The target is a DnaJ-like protein from Pseudomonadota, perhaps one domain of a longer protein: MERMHTHYDNLKVARDAPPEVIRAAYKSLAHKYHPDRNQSNPDAARIMSLINIAYEELSDPVKRKLHDEWIRGQEKLQHMHPPEDVTSRIIPTVSQRM

The binder is a nanobody, a single antibody domain. Its starting sequence: QVQLAETGGGLVQPGGARTLSCAASESIFRLLAMGWYRQAPGKPRELVAEIYSFGRINYGDSLKGRFTISRDNAANTVNLQMNNLAPEDTALYYCNAARIDGDRILQYWGQGTQVTVSS

A model of the two together, with the target as the first chain:
């Protein structure tokens, strides 16, 4: 996987989605995973919790900006050190300096 | 398959501190939630703390602010700093990682590391 999981992935929206698309996606997913519709899915409550967290972070412009800045920083590190098998005898990790 | 390895357990005196570390075999950015659970003898497994992608944290109800979870993205670890330990904190501590997968949650568990607080 060349991209990290983010709150945008939990809401199934693009990272540049406008606020109204984010809200519509959240309402659709909250309806889909509502306990009344998911009595046979033991994971629905935890999925709903993760969806609620994603909406809380993405619906506030200040929190969303912080989230986007964090994503950029982490993806910069990932691109400098592409994911590898951690058991390989690679050059000692210097990832904090990159 | 994600593999999780816990370190840092052992014997601790009351009032003491300890840091547990959980290393993941994959980038933790692909794991939306990581955290620590514990199980004392004869009790159900309980949430200690979990950290979501990008820093959101959820602590278990019984910890009274003594534990701090953090994520070291460069090392692919999630760490639990435990302070002011008491005998009731004696337990097997498990690392957990989870992500949404379709309509389900994919979970991974470590083998656990024992923390024993002398009485």
């Amino acid at each position: 996987m060349e991209r990290m999981h983010t709150h945008y992935d939990n809401l199934k929206v693009a990272r540049d989605a406008p606020p109204e698309v984010i809200r519509a996606a959240y309402k659709s997913l909250a309806h889909k995973y509502h306990p009344d519709r998911n009595q046979s899915n033991p994971d629905a409550a935890r999925i709903m919790s993760l969806i609620n967290i994603a909406y809380e972070e993405l619906s506030d412009p200040v929190k969303r900006k912080l989230h986007d800045e964090w994503i950029r920083g982490q993806e910069k590190l990932q691109h400098m050190h592409p994911p590898e098998d951690v058991t390989s005898r690679i050059i000692p990790t210097v990832s904090q300096r990159m | 398959q994600v593999q999780l390895a816990e370190t840092g357990g052992g014997l601790v005196q009351p009032g003491g501190a300890r840091t547990l570390s959980c290393a993941a075999s994959e980038s933790i950015f692909r794991l939306l939630a990581m955290g620590w659970y514990r199980q004392a003898p004869g009790k159900p497994r309980e949430l200690v703390a979990e950290i979501y992608s990008f820093g959101r944290i959820n602590y278990g109800d019984s910890l009274k602010g003594r534990f701090t979870i953090s994520r070291d993205n460069a090392a692919n670890t999630v760490n639990l700093q435990m302070n002011n330990l008491a005998p009731e904190d004696t337990a097997l501590y498990y690392c957990n990682a989870a992500r949404i997968d379709g309509d389900r949650i994919l979970q991974y568990w470590g083998q656990g590391t024992q923390v024993t607080v002398s009485s």

Residues are numbered sequentially along each chain. Every structure and every ranking below comes from computation; nobody has measured whether any of these designs binds.

The target's site is mostly helical. Greasy residues I47, L50 and I53 form a strip, W70 and several histidines (H5, H7, H67) lie to one side, and charged residues K32, D43, R46 and E56 surround them. The nanobody meets this surface with its three variable loops, CDR1 to CDR3. In the starting model, CDR1 residue F29 touches W70 and Q74. In CDR2, Y52 rests on L50 and I53, F54 reaches H7, H67 and W70, and E50 and R56 form salt bridges with R46 and E56. CDR3 supplies the most: I100 sits against N10, I47 and L50, D103 pairs with K32, R104 pairs with D43, and I105 covers D43, R46 and I47. This starting design is the first current lead.

## S53→N with Q107→L

Q: What happens when CDR2 serine 53 becomes asparagine and, in CDR3, polar glutamine 107 becomes greasy leucine?

A: The variant scores far below the current lead, which stays in place. In the lead, S53 has no lasting target contact, while Q107 hydrogen-bonds to the target's R46. Leucine's side chain cannot form that bond, a likely part of the loss, but the two substitutions came together and the variant has no dependable predicted placement to inspect.

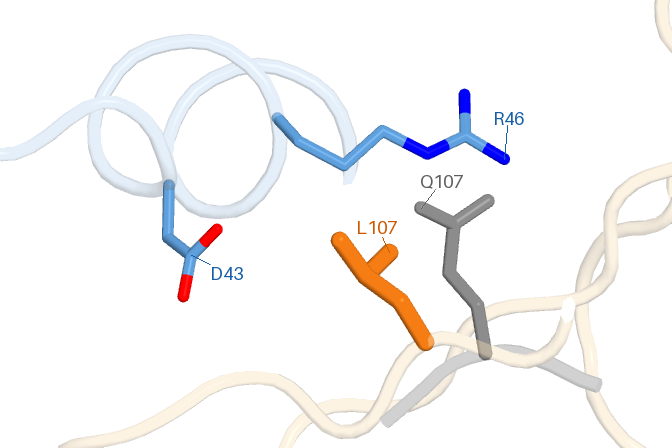
Q107→L near target residues D43 and R46, with the old side chain in gray, the new one in orange and the target in blue. Throughout, dashed lines are the polar contacts of just the one model drawn; the discussion ignores those that don't recur across predictions.

## Y52→G

Q: Can CDR2 do without the large aromatic side chain of Y52, leaving only glycine?

A: By the score, the variant is level with the current lead, so the lead is kept. Y52 loses its packing on the target's L50 and I53, and glycine puts nothing lasting in its place. The modelled pose shifts: L32 gains T6 and W70, and E50 gains a hydrogen bond to S49, while F29 loses W70 and the backbones of G102 and D103 lose their bonds to Y33 and N41. The gains elsewhere may offset the losses.

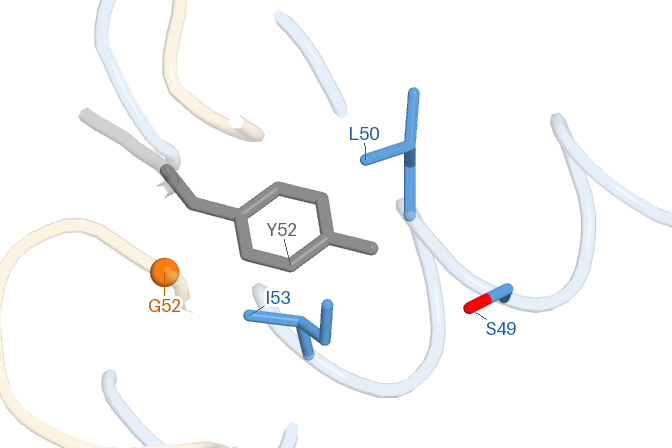
Y52→G beside target residues S49, L50 and I53.

## D103→E

Q: Aspartate and glutamate carry the same charge, but glutamate is longer. Does CDR3 position 103 accept the extra length?

A: The variant scores below the current lead and is not adopted. D103 pairs with the target's K32, touches and hydrogen-bonds to Y33, and bonds to N41 through its backbone. E103 keeps only the salt bridge. Nearby, G102 loses its backbone bond to Y33 and R104 loses its packing on D43. The added length probably disturbs a close fit that charge alone does not secure.

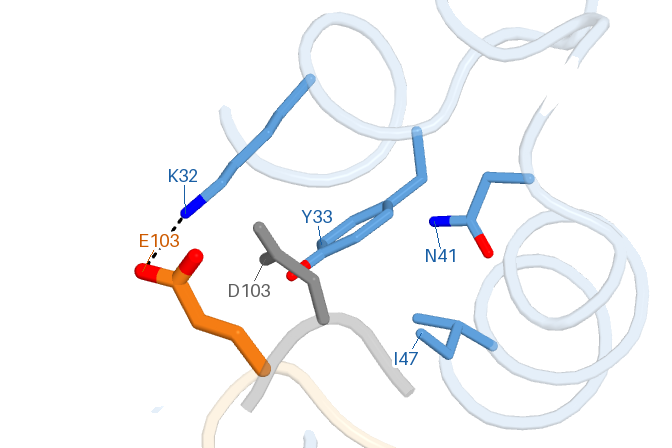
D103→E near target residues K32, Y33, N41 and I47.

## R99→S with G102→Q

Q: Two CDR3 residues change together: arginine 99 shrinks to serine, and glycine 102 gains a glutamine side chain. How does the loop respond?

A: This one is inferior by the score, and the current lead remains. S99 packs against the target's H5, which R99 only grazed. G102, however, gives up its backbone bond to Y33, and Q102 makes just a slight contact with K12. CDR1 gains contacts with E2, H5 and T6 but loses F29's hold on W70, and D103 loses both its salt bridge to K32 and its hydrogen bond to Y33. Those polar losses may outweigh the gains; which substitution causes them is unresolved.

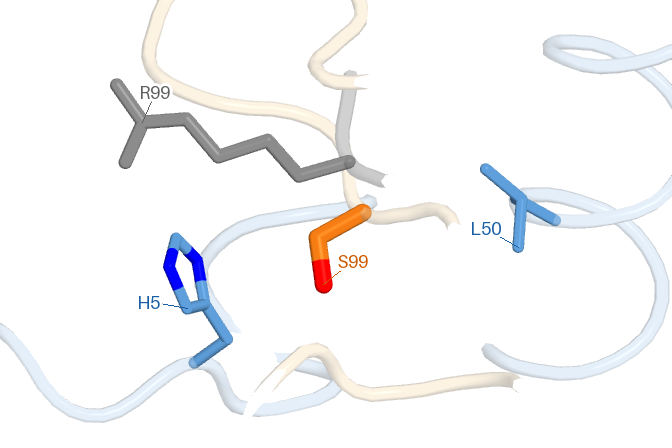
R99→S near target residues H5 and L50.

## D103→L

Q: What if position 103 keeps a mid-sized side chain but gives up its charge, as leucine?

A: The score falls far below that of the current lead, which is retained. D103's links to the target's K32, Y33 and N41 cannot be traced in the variant, because its predicted placement is unreliable. Leucine has no charge to pair with K32, which plausibly accounts for much of the drop.

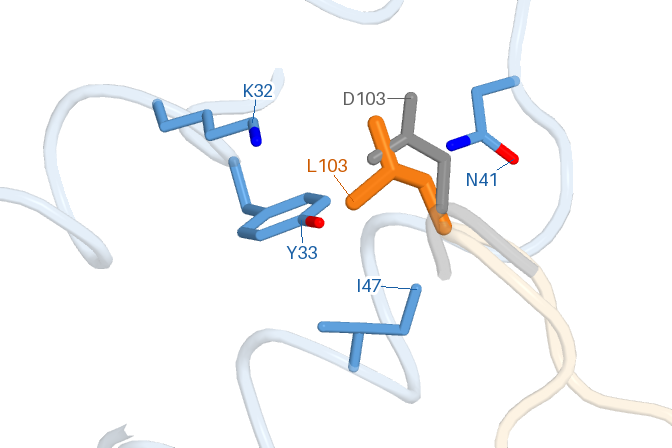
D103→L, laid onto the earlier design's pose, near target residues K32, Y33, N41 and I47.

## I100→G

Q: How much depends on the greasy side chain of I100, in CDR3, if glycine takes its place?

A: Removing it gives a variant that scores below the current lead, so isoleucine stays. I100 packs on the target's N10, I47 and L50. Glycine has no side chain to fill that space, a likely reason for the loss, and the model no longer offers a trustworthy pose.

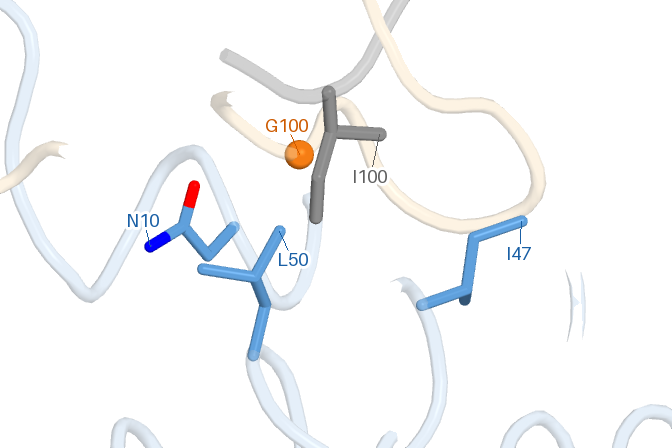
I100→G beside target residues N10, I47 and L50.

## D103→V

Q: Valine is smaller than leucine but equally uncharged. How does it fare at position 103?

A: It is inferior by the score, though the fall is less severe than with leucine, and D103 is kept. Like leucine, valine cannot form the salt bridge that D103 makes with the target's K32 or replace its side-chain hydrogen bond to Y33. That missing polarity probably matters, but with no settled pose the new contacts remain unknown.

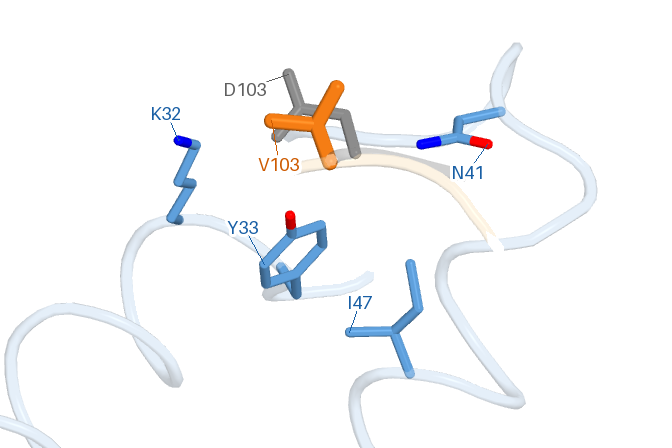
D103→V near target residues K32, Y33, N41 and I47.

## F54→I

Q: In CDR2, what does exchanging the flat aromatic ring of F54 for a smaller, branched isoleucine do?

A: The variant scores above the current lead and replaces it, so I54 is carried forward. F54 packed on the target's H7, H67 and W70; I54 instead meets I53, a greasy partner for a greasy side chain. As the pose shifts, R30 moves onto W70 and L31 onto T6 and H7, while F29 leaves W70 and R56 loses its salt bridge to E56. The smaller side chain may allow this rearrangement, in which CDR1 takes over contact with W70.

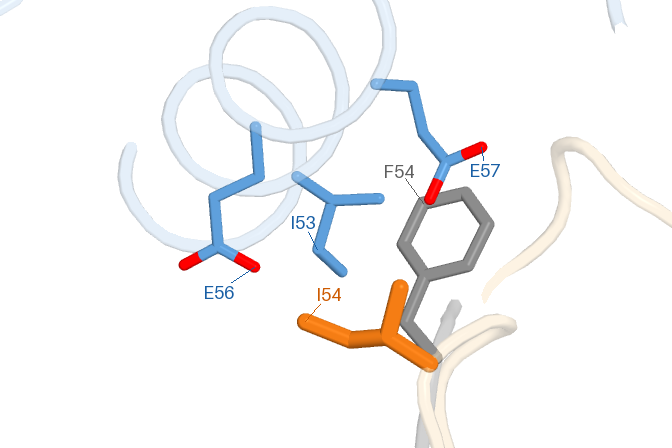
F54→I near target residues I53, E56 and E57, with the old binder laid onto the new pose.

## I105→D

Q: I105 lies in CDR3. Can an acidic aspartate stand in for it?

A: No: the variant scores far below the current lead, which is unchanged. I105 packs on the target's D43, R46 and I47 and bonds to D43 through its backbone. Aspartate is a poor substitute for a greasy side chain against I47, which may be why the predicted placement becomes unreliable.

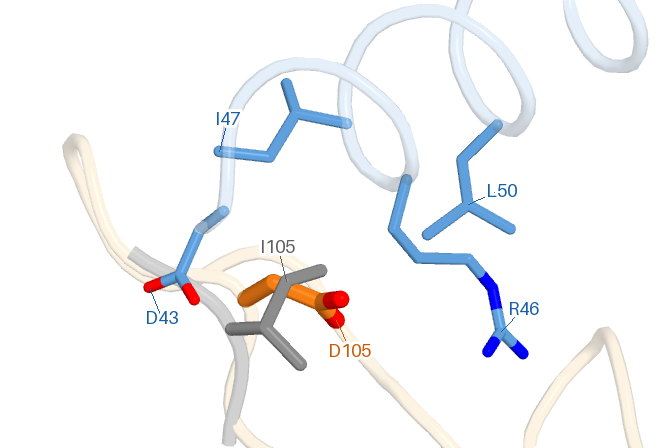
I105→D near target residues D43, R46, I47 and L50.

## R30→L with I100→K

Q: One substitution removes a positive charge from CDR1, and the other adds one to CDR3. What is the combined effect?

A: Together they are far inferior by the score, and neither is carried forward. R30 rests on the target's W70, and I100 on N10, I47 and L50. A charged lysine suits the greasy I47 and L50 poorly, so it may contribute, but no firm pose emerges and the effect of R30→L cannot be separated.

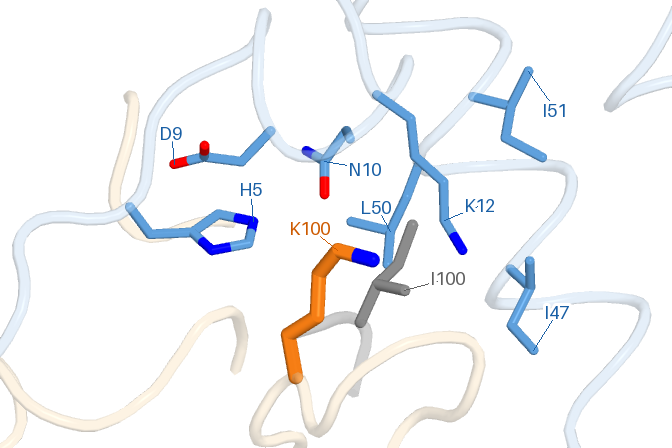
I100→K near target residues H5, D9, N10, K12, I47, L50 and I51.

## A98→V

Q: Does a little more greasy bulk at A98, in CDR3, help?

A: The variant scores below the current lead, and A98 stays. Alanine only skims the target's R46 and L50, whereas V98 packs on R46. E26 also gains a hydrogen bond to Q74. Against this, D103 loses its hydrogen bond to Y33, and I105 loses both its backbone bond to D43 and its packing on R46. The extra size probably pushes neighboring contacts out of place.

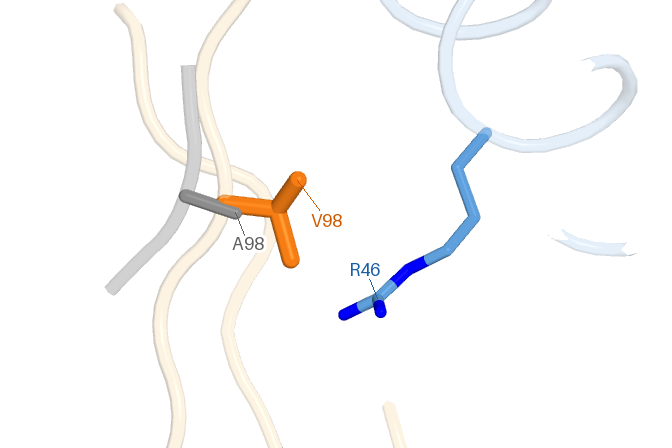
A98→V beside target residue R46.

## I100→V

Q: Valine is isoleucine with one carbon fewer. Is that small trim tolerated at position 100?

A: By the score it is far below the current lead, so I100 remains. Isoleucine's contacts are with the target's N10, I47 and L50; the variant has no dependable pose in which to find their replacements. Valine is greasy too, so that quality alone seems insufficient here. The lost size may matter, but the contacts do not explain so large a drop.

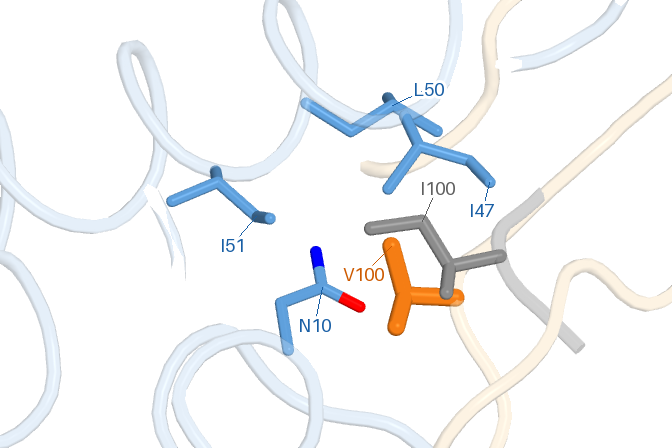
I100→V near target residues N10, I47, L50 and I51.

## Y52→H

Q: Position 52 is tested again, now with I54 beside it. Will a smaller, more polar histidine ring do?

A: It scores below the current lead, which keeps its tyrosine. Y52 packs on the target's S49, L50 and I53, while H52 retains only I53. I54 gains contact with E57, and L31 loses H7. The smaller ring may cover the greasy surface less well. Still, glycine held level at this position in an earlier lead, so contact loss alone is not a full explanation.

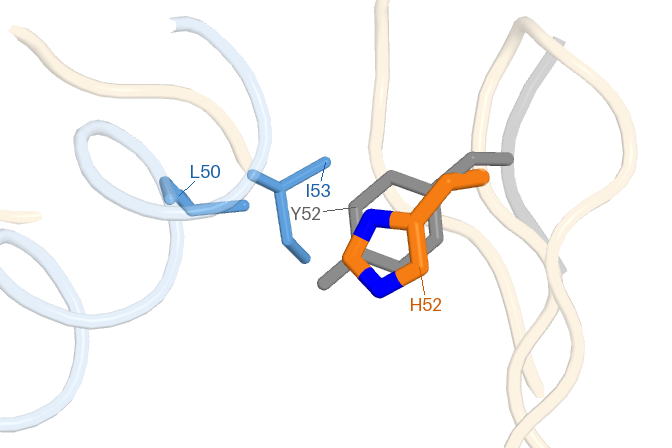
Y52→H beside target residues L50 and I53, with the old binder laid onto the new pose.

## S53→T with I100→W

Q: Threonine adds slight bulk in CDR2, and tryptophan adds a great deal in CDR3. Does a larger contact area follow, and does it pay?

A: The pair is inferior by the score, and the current lead holds. Contact does grow: W100 keeps the target's N10, I47 and L50, adds Y33 and I51, and forms hydrogen bonds to H5 through its backbone and to N10's backbone through its side chain. T53 merely brushes I53, as S53 did. But D103 loses its salt bridge to K32 and its bond to Y33, and I105 loses its backbone bond to D43. Tryptophan's size may force that trade, though the substitutions were not separated.

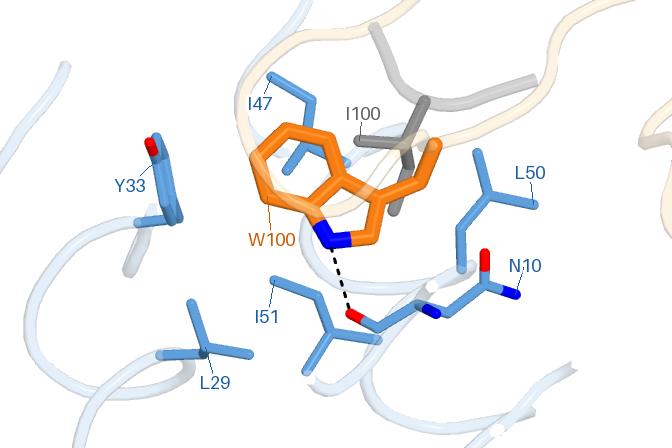
I100→W near target residues N10, L29, Y33, I47, L50 and I51.

## R30→G

Q: What does the R30 side chain in CDR1 contribute, judged by replacing it with glycine?

A: Apparently a good deal: the variant scores far below the current lead, and arginine stays. R30 packs on the target's W70. Glycine has no side chain to do so, a likely factor in the loss of a reliable predicted placement.

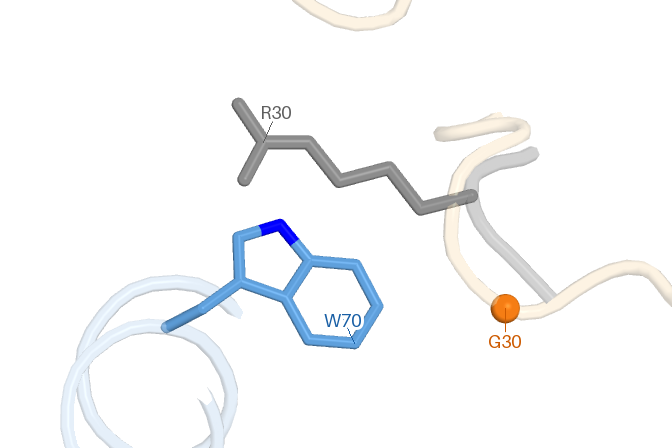
R30→G beside target residue W70, with the variant laid onto the earlier design's pose.

## A98→L

Q: Leucine is larger than the valine tried before at position 98. What does it do?

A: It too scores below the current lead, so alanine is kept. L98 packs on the target's D43 and R46, A33 gains a backbone bond to R46 and contact with L50, and I100 reaches I51. In exchange, D103 loses its salt bridge to K32 and its bond to Y33, and I105 loses its backbone bond to D43. As with valine, added bulk probably displaces the polar contacts of CDR3.

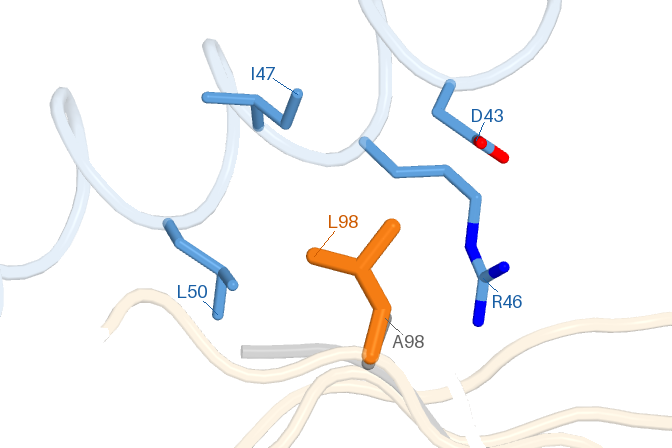
A98→L near target residues D43, R46, I47 and L50, with the old binder laid onto the new pose.

## I54→L with I105→N

Q: Here one greasy residue in CDR2 is exchanged for another, while in CDR3 a greasy one becomes polar but uncharged. Where does the score go?

A: Far below the current lead, which is unchanged. I54 touches the target's I53; I105 packs on D43, R46 and I47 and bonds to D43 through its backbone. Asparagine, like aspartate before it, is poorly suited to greasy packing and may explain much of the fall. The share due to I54→L is unknown, and the pose is too uncertain to help.

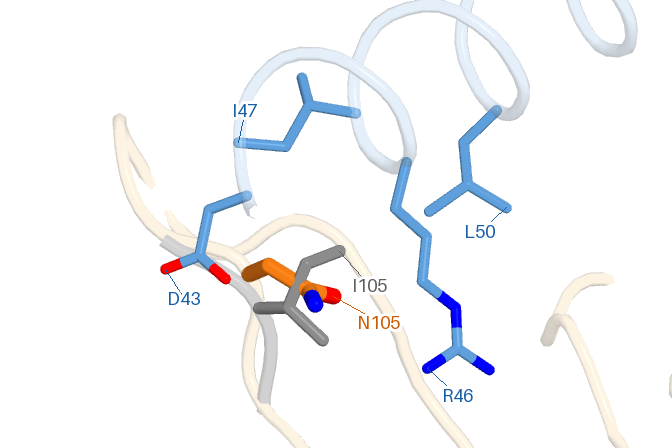
I105→N near target residues D43, R46, I47 and L50.

## E26→D with R30→Y

Q: Two CDR1 residues change: glutamate 26 shortens to aspartate, and arginine 30 becomes aromatic tyrosine. What is the result?

A: The variant is superior by the score and becomes the current lead, carrying both substitutions forward along with I54. Y30 packs on the target's W70, as R30 did, and position 26 has no lasting contact before or after. I54 additionally touches E57, and R56 touches I53. An aromatic side chain suits W70 well, a plausible source of the gain, but E26→D was never tested alone.

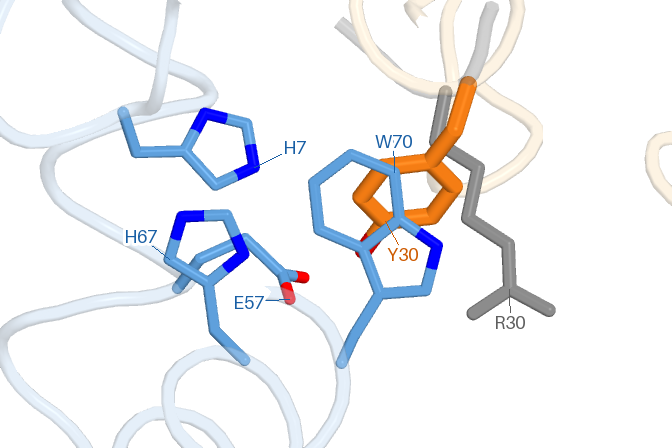
R30→Y near target residues H7, E57, H67 and W70.

## Y30→R with I54→F

Q: Both positions return to their starting residues while D26 stays. Does the lead need Y30 and I54?

A: The variant scores below the current lead, so both are kept. Yet the listed contacts hardly change: R30 still packs on the target's W70, and F54 on I53 and E57, just as Y30 and I54 do. The contacts therefore do not explain the decline, nor do they show which reversal costs more.

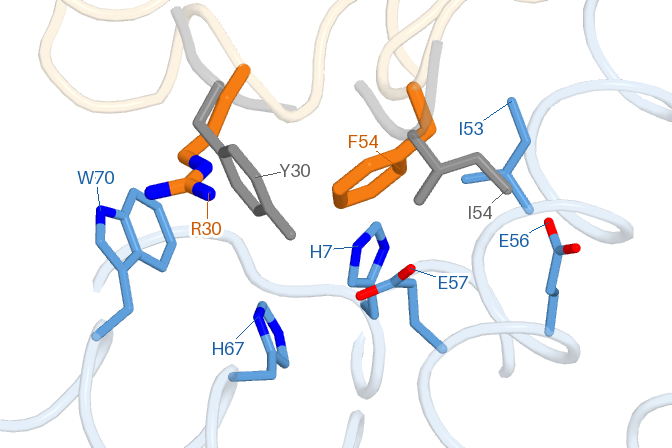
Y30→R and I54→F near target residues H7, I53, E56, E57, H67 and W70.

## The final design

The best design overall carries E26→D, R30→Y and F54→I: QVQLAETGGGLVQPGGARTLSCAASDSIFYLLAMGWYRQAPGKPRELVAEIYSIGRINYGDSLKGRFTISRDNAANTVNLQMNNLAPEDTALYYCNAARIDGDRILQYWGQGTQVTVSS

It scores far above the starting design, with a predicted interface of moderate confidence.

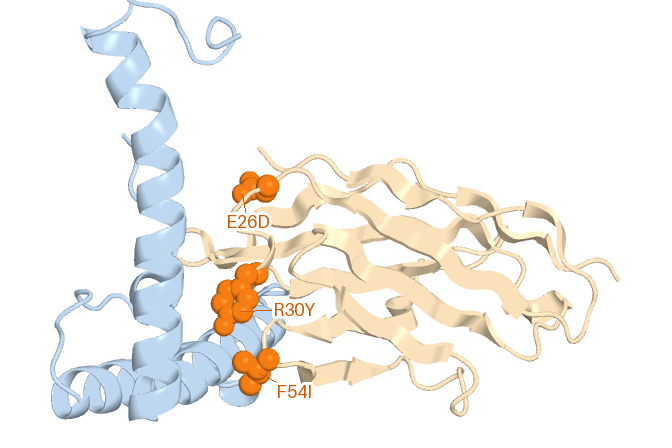
The whole final complex, with the target in pale blue, the binder in pale orange and the side chains that differ from the start as orange spheres.

## What this target wants from a binder

The predictions favor a greasy center framed by matched charges. At position 100, isoleucine against the target's N10, I47 and L50 is the best residue tried: glycine and valine score lower alone, and lysine and tryptophan do so in pairs. Position 105 also favors isoleucine, beside D43, R46 and I47; avoid aspartate, and probably asparagine, though that was tested only in a pair.

Position 103 calls for aspartate, which joins K32 and Y33. Glutamate keeps the charge but scores lower, as do uncharged leucine and valine. Keep position 98 small, since valine and leucine there cost CDR3 polar contacts. Q107 bonds to R46 and is worth keeping, although its only test was paired.

Toward W70, position 30 needs a side chain that can pack. Glycine fares badly, and tyrosine appears in the best design, though its benefit is not isolated from E26→D. At position 54, isoleucine beats phenylalanine in the starting background, while the later paired tests of leucine and phenylalanine leave their separate effects open. Tyrosine 52 is favored over histidine in the later lead, but glycine's level score in the starting design makes this a softer preference.

The broader lesson is that more contact is not automatically better. Larger side chains at 98 and 100 touch more of the target, yet their variants lose polar links elsewhere and score lower.